The target was a Uma2 family endonuclease from Actinomycetospora.

Target sequence: MTTAQPWPDHLLSLDEWEALDEELVKTAELVEGVLVVSPSPGPPHQNLMWRLCAALAPQVAPDHVLVPDIDVLIDAGPPPTVRKPDVAVVRAEAFRRGGRLVPVDLLAAVEILSPGSRRTDRVAKLAEYAEGGIPHYGIVDPDGPTLTEFVLVDGAYRVVTEHRGVAPLGFGATLDLAALR

Starting minibinder sequence: MERRFTYNIGRFRIVATIELDPDADPDDDDAFDIELRARLKPGATRADLREFYRIVRRIMREARELAIALARQ

Here is the predicted structure of the unmutated complex.
Amino acid sequence: MTTAQPWPDHLLSLDEWEALDEELVKTAELVEGVLVVSPSPGPPHQNLMWRLCAALAPQVAPDHVLVPDIDVLIDAGPPPTVRKPDVAVVRAEAFRRGGRLVPVDLLAAVEILSPGSRRTDRVAKLAEYAEGGIPHYGIVDPDGPTLTEFVLVDGAYRVVTEHRGVAPLGFGATLDLAALR
Amino acid sequence: MERRFTYNIGRFRIVATIELDPDADPDDDDAFDIELRARLKPGATRADLREFYRIVRRIMREARELAIALARQ
């Protein structure tokens, strides 16, 4: 027995997502056809994204580039999912190709915890990135500061370690977490 | 504490979720979180999609004002 739905839902297609206004898309993700809009991150969060990119970029060049706040088409659907990791380590050839990034274009994704947005959304993203096949994933807690490193094993992420201080990462870069304060 | 509000405007169904942290300073940025989940109704056109951002921006502003008011209760 189903409860009557008073208003039918329409899940967005990828074409409909691509037709949205650019300013809206900057603050939005698409989760299985549902548009999810959140407030823009504040300046400290934006600065940390930049500092992570600046610290990592020379260490993964020239084969990879660091791109903050970029759309990644996790699943074309239908229904589609588009996520926006805070920091992406992207294969240089995929970046030069242009177009929308997909998980195989990424070596790693990094999310930064935000004081005002601590949700179970992290669980969903972890599963989605693993299903997409992104080999490395990291969660930075700026309050530690810590970085929890995950590696993809058999379609799921395993925690490698929770780094403090100097963090040698599995994709060959080293991050000094204390310098991110 | 969670509060949900549903908006049916033209060809759009938008659910705003406000989550309040009762332990946070009501004037603090982390006193509340806001998320909008938006769906299009059947029959939405490309013109409706171009207007969608304006409606979402308005609702986000209204939800923020409501969240501030709720946090100060």

No measurements entered this account; every structure and every effect on binding was predicted.

With leucine 36 changed to glutamate, predicted binding came out far weaker than for the template, at this point the starting design. Leu36, in the binder's third strand, had made a backbone hydrogen bond with target Val37, and the mutant had no reliable placement. Glutamate can make the same bond, so the leucine side chain may have been supporting the strand itself.

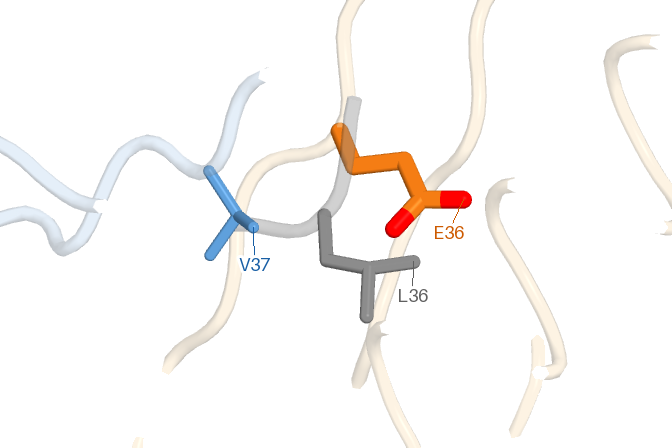
Leucine 36 to glutamate beside target Val37, with the old side chain gray, the new one orange and target residues blue. Only one of the repeated predictions is pictured each time, with dashes for its possible hydrogen bonds; the discussion ignores those that don't recur across predictions.

The methionine 60 to isoleucine mutant was built from the template and was the weaker predicted binder. Met60, on the binder's helix, had rested against target Val37, Ser38 and Pro39. No dependable complex emerged, perhaps because a shorter, branched side chain could not follow that surface.

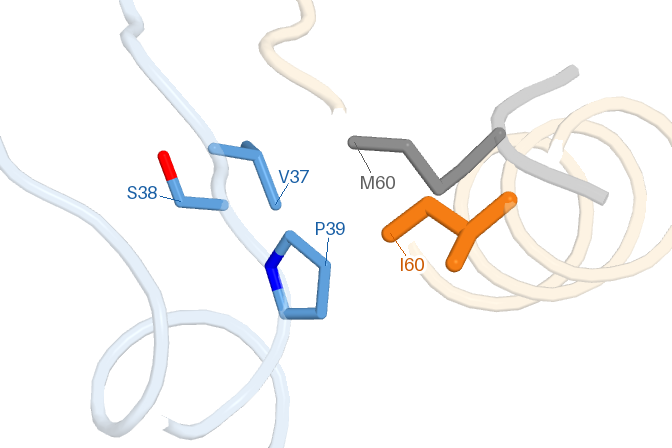
Methionine 60 to isoleucine, with target Val37, Ser38 and Pro39.

Changing lysine 41 to phenylalanine gave a binder expected to be looser than the template. This loop lysine had lain against target Trp7. Although two aromatic rings can stack, the mutant's position was uncertain, and the contacts offered no explanation.

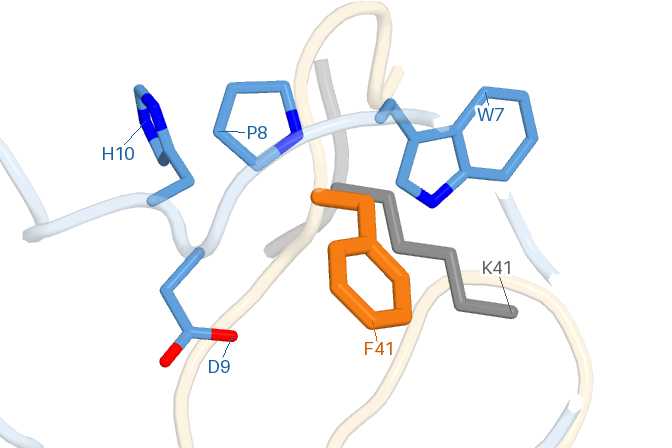
Lysine 41 to phenylalanine, with target Trp7, Pro8, Asp9 and His10.

With phenylalanine 32 to threonine and leucine 40 to arginine, both in the third strand, computed binding came out far weaker. Phe32 had no lasting target contact, whereas Leu40 had touched target His10 and Leu12 and bonded to the His10 backbone. The mutant could not be placed confidently. Arginine may have suited that partly hydrophobic patch poorly, but either change could have been responsible.

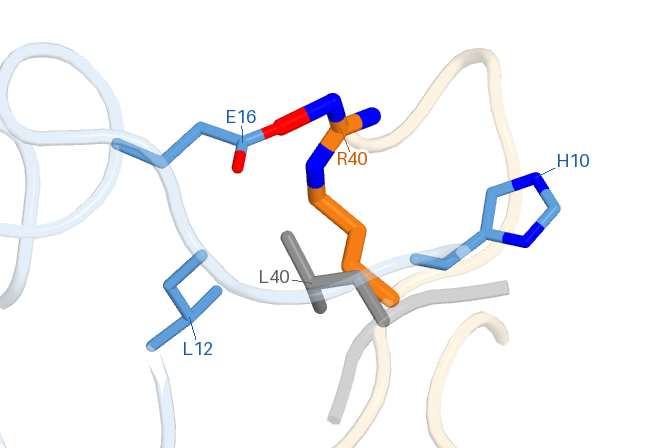
Leucine 40 to arginine, with target His10, Leu12 and Glu16.

The next mutant combined isoleucine 34 to asparagine with valine 56 to leucine and was much the weaker predicted binder. Strand residue Ile34 had grazed target residues 37 to 39, while helix residue Val56 had met target Leu24 and Val37. No clear binding arrangement remained, possibly owing to added polarity at 34 or crowding at 56.

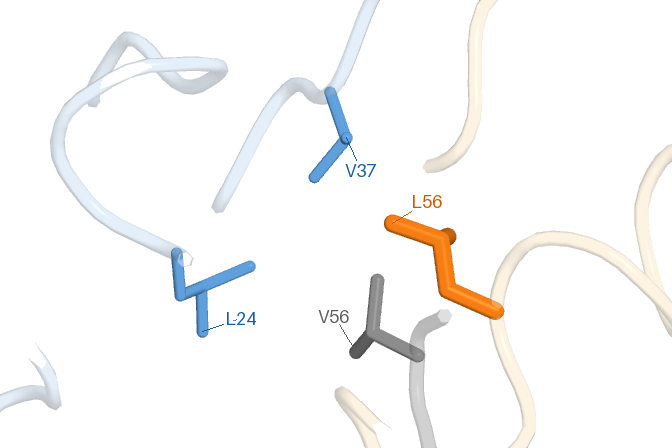
Valine 56 to leucine, with target Leu24 and Val37.

Changing aspartate 21 to phenylalanine and arginine 50 to lysine gave a binder expected to be tighter than the template. Loop residue Asp21 had no regular partner, but Phe21 settled against target Pro115, a favorable pairing of rings. Helix position 50 had no persistent contact either way. Binder Leu49 and Tyr53 also picked up target Leu20 and Glu23, respectively. Phenylalanine seemed the likelier contributor, though it was not tested alone. Both changes entered the template.

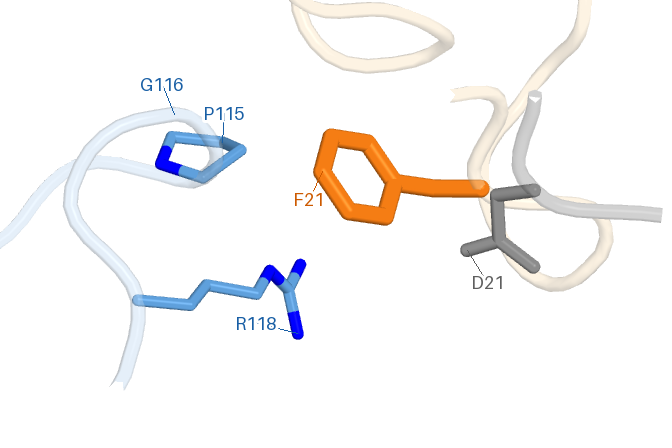
Aspartate 21 to phenylalanine, with target Pro115, Gly116 and Arg118.

With leucine 36 to valine and leucine 40 to phenylalanine, modelled binding came out far below that of the new template. Both positions kept their backbone bonds, and Phe40 still met target His10 and Leu12, but binder Ala38 lost its packing against target Leu35. The strand may have seated less well, through either change.

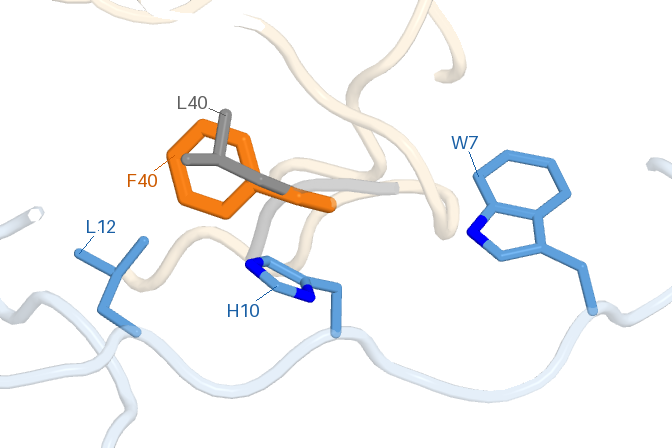
Leucine 40 to phenylalanine, with target Trp7, His10 and Leu12.

The mutant carrying leucine 36 to lysine and leucine 40 to isoleucine was a much weaker predicted binder. Lys36 added packing and a hydrogen bond with target Val37, but the binder shifted and Ile40 lost the hold on target His10 and Leu12. Binder Phe21 and Asp30 left target Pro115, and binder Asp29 approached target Asp143, a like charge. The local gain apparently could not offset this displacement.

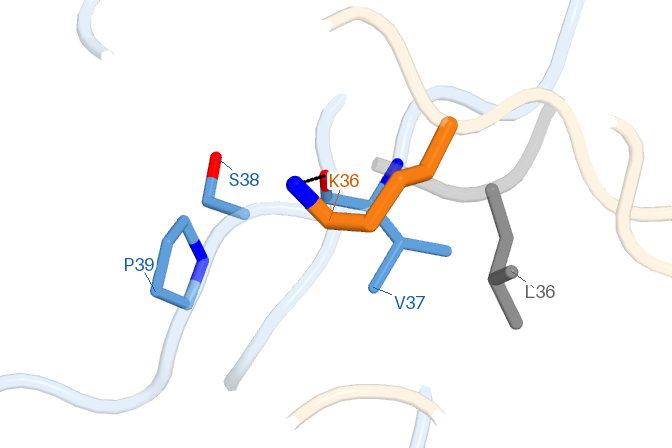
Leucine 36 to lysine, with target Val37, Ser38 and Pro39.

Changing asparagine 8 to glutamine and leucine 49 to methionine gave a binder expected to be far looser. Position 8, in the first strand, still had no stable target contact, and Met49 met target Glu16 and Leu20 from the helix as leucine had. Binder Leu40 lost its packing against target His10, but the contacts scarcely explained so large a drop.

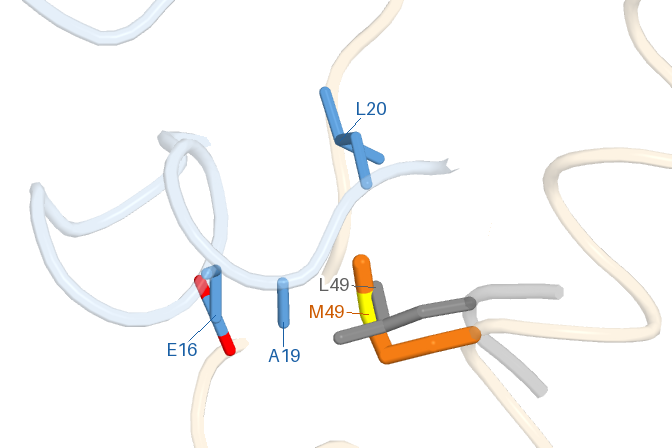
Leucine 49 to methionine, with target Glu16, Ala19 and Leu20.

With phenylalanine 12 to methionine and methionine 60 to phenylalanine, predicted binding came out far weaker. Phe12, in the second strand, had no sustained target contact, and the mutant yielded no trustworthy complex. A rigid ring, like isoleucine earlier, may have fitted target residues 37 to 39 less well than flexible methionine, although the change at 12 could also have mattered.

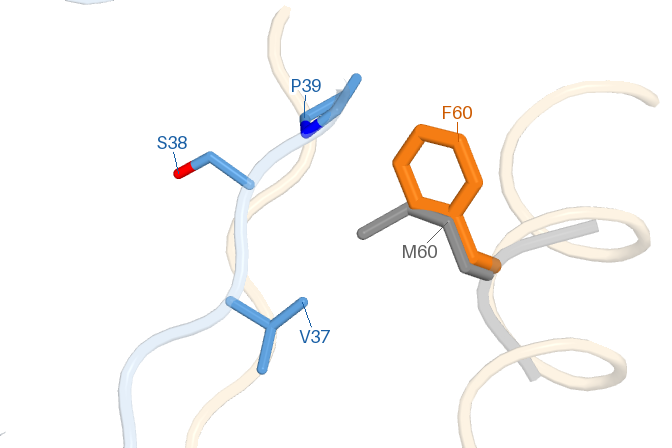
Methionine 60 to phenylalanine, laid onto the earlier design's pose, with target Val37, Ser38 and Pro39.

The phenylalanine 52 to leucine mutant was built from the template and was by far the stronger predicted binder. On the binder's helix, Phe52 had touched target Leu35, whereas Leu52 met target Leu24. A smaller aliphatic side chain probably fitted better among these leucines. This mutant became the template.

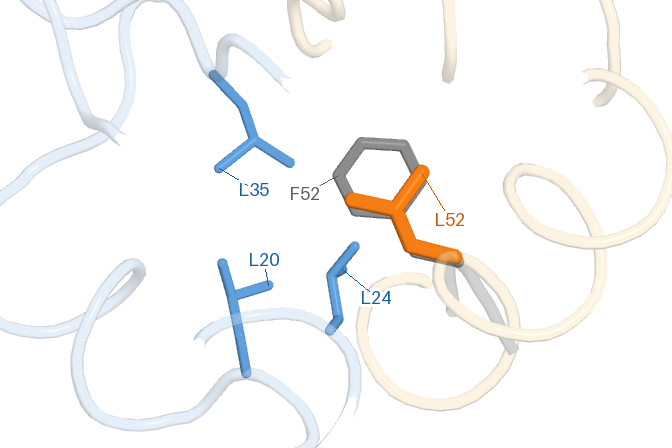
Phenylalanine 52 to leucine, with target Leu20, Leu24 and Leu35.

Changing leucine 36 to glutamate and leucine 49 to phenylalanine gave a binder expected to be far looser. The backbone bond to target Val37 survived, as did position 49's contacts with target Glu16 and Leu20, but binder Glu19 lost a salt bridge with target Arg118. Glutamate 36 had been costly alone, so the loss said little about Phe49.

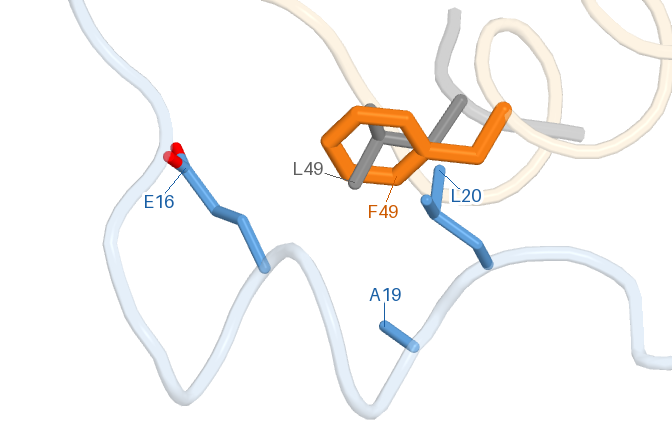
Leucine 49 to phenylalanine, with target Glu16, Ala19 and Leu20.

With threonine 17 to aspartate and leucine 36 to lysine, computed binding came out far weaker. Thr17, in the second strand, had only brushed target Arg118. Aspartate might have paired with that arginine, but the mutant found no convincing placement. Replacing Leu36 was again a plausible cause.

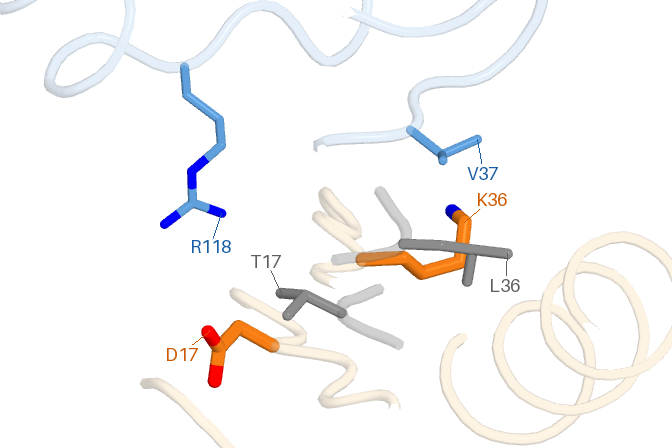
Leucine 36 to lysine and threonine 17 to aspartate, with target Val37 and Arg118.

The mutant combining alanine 38 to isoleucine with leucine 40 to proline was the stronger predicted binder. Ile38 kept the backbone bond and packing with target Leu35 while offering more hydrophobic surface. Pro40 retained target His10, backbone bond included, and Leu12, and added Leu11; its ring may have steadied the strand's end. Binder Glu19 lost target Arg118, and binder Val56 lost target Val37. The two changes were never separated, and both joined the template.

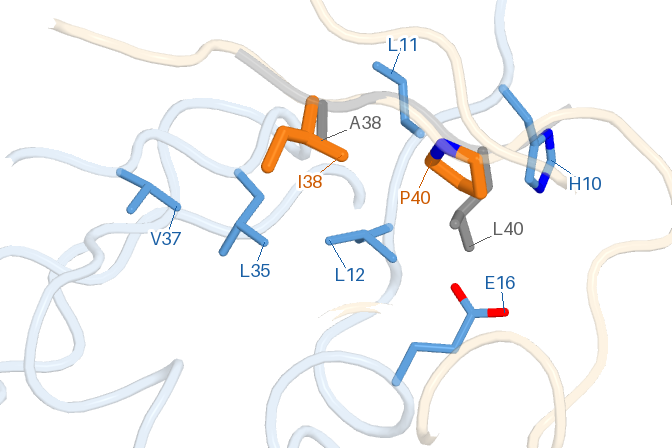
Leucine 40 to proline and alanine 38 to isoleucine, with target His10, Leu11, Leu12, Glu16, Leu35 and Val37.

Changing leucine 52 back to phenylalanine gave a binder expected to be far looser. The ring reached target Leu35 as well as Leu24, and binder Ile38 and Val56 both gained target Val37. Those additions did not explain the loss, which suggested that fit mattered more here than extra contact.

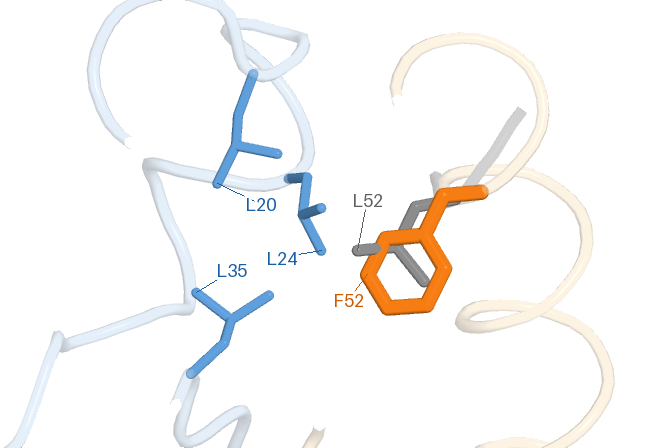
Leucine 52 to phenylalanine, with target Leu20, Leu24 and Leu35.

With isoleucine 34 changed to alanine, modelled binding came out weaker. In this template Ile34 leaned on target Pro39, whereas alanine only skimmed target residues 37 to 39. The Glu19 salt bridge to target Arg118 returned, but apparently did not make up for the missing hydrophobic bulk.

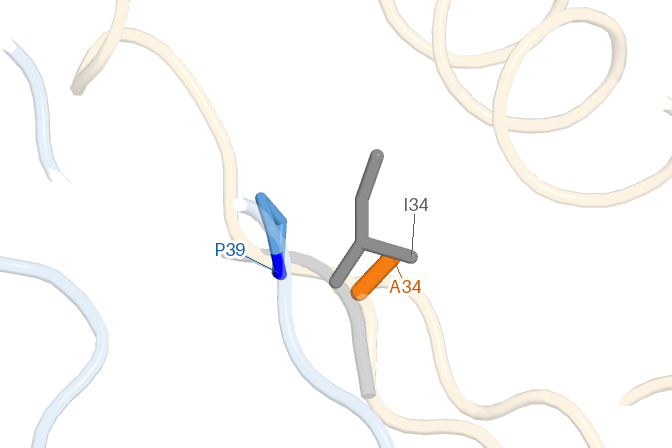
Isoleucine 34 to alanine, with target Pro39.

The mutant with isoleucine 34 to valine and glutamate 35 to glutamine was predicted to be neither stronger nor weaker, and the template stood. Val34 also drew back from target Pro39, while neighboring Gln35 kept the contact with target Val36. Binder Glu19 and Asp33 formed salt bridges with target Arg118, and binder Val56 regained target Val37. These gains, or valine's greater bulk than alanine, may have limited the cost.

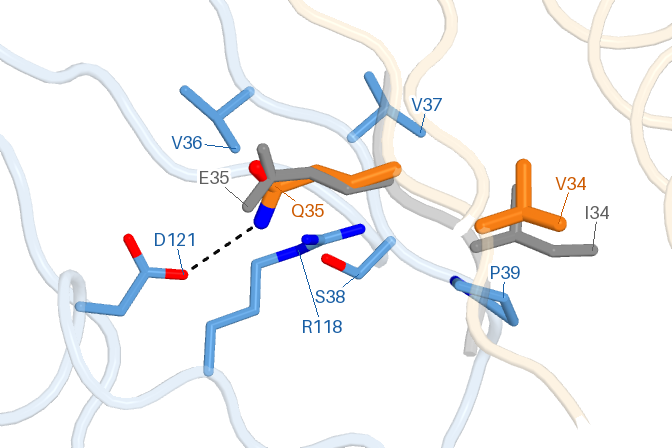
Glutamate 35 to glutamine and isoleucine 34 to valine, with target Val36, Val37, Ser38, Pro39, Arg118 and Asp121.

Changing leucine 36 to isoleucine and leucine 52 to phenylalanine gave a binder expected to be far looser. Ile36 kept its backbone bond and binder Val56 gained target Val37, but Phe52 made only glancing contact with target Leu24. Phenylalanine 52 alone had already caused a large loss, so isoleucine's effect remained unclear.

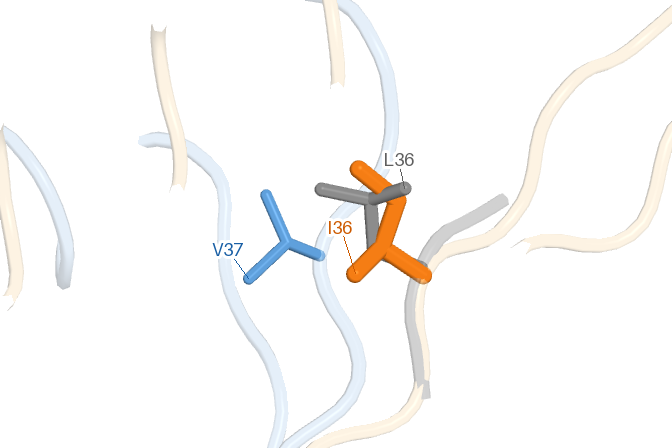
Leucine 36 to isoleucine, with target Val37.

The best design overall carried Phe21, Ile38, Pro40, Lys50 and Leu52. It had a confidently modelled interface and was predicted to bind far more strongly than the starting design.

Final sequence: MERRFTYNIGRFRIVATIELFPDADPDDDDAFDIELRIRPKPGATRADLKELYRIVRRIMREARELAIALARQ

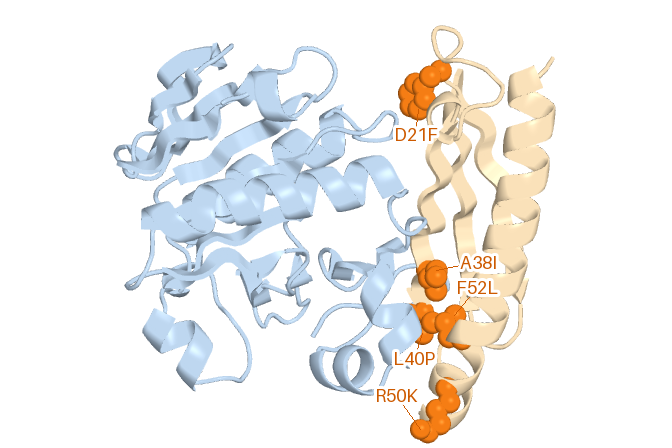
The whole final complex, with the target pale blue, the binder pale orange and side chains that differ from the start as orange spheres.

The predictions favored a binder strand whose positions 36, 38 and 40 made backbone bonds to target Val37, Leu35 and His10, respectively. The preferred side chains were leucine at 36, isoleucine at 38 paired with proline at 40, and a branched hydrophobic residue at 34 near target Pro39. On the helix, they favored leucine at 52 against target Leu24 and flexible methionine at 60 over target residues 37 to 39, with Leu49, Tyr53 and Val56 completing that face. Phe21, introduced with Lys50, covered target Pro115 and Gly116, and binder Arg13 and Glu2 formed salt bridges with target Asp9 and Arg118.

The clearest things to avoid were phenylalanine at 52 and glutamate at 36, followed by isoleucine at 60, alanine at 34 and phenylalanine at 41. Every mutant lacking Leu36 was predicted to bind far more weakly, though most carried a second change. Overall, the predictions favored well-fitted hydrophobic side chains around an undisturbed strand pairing.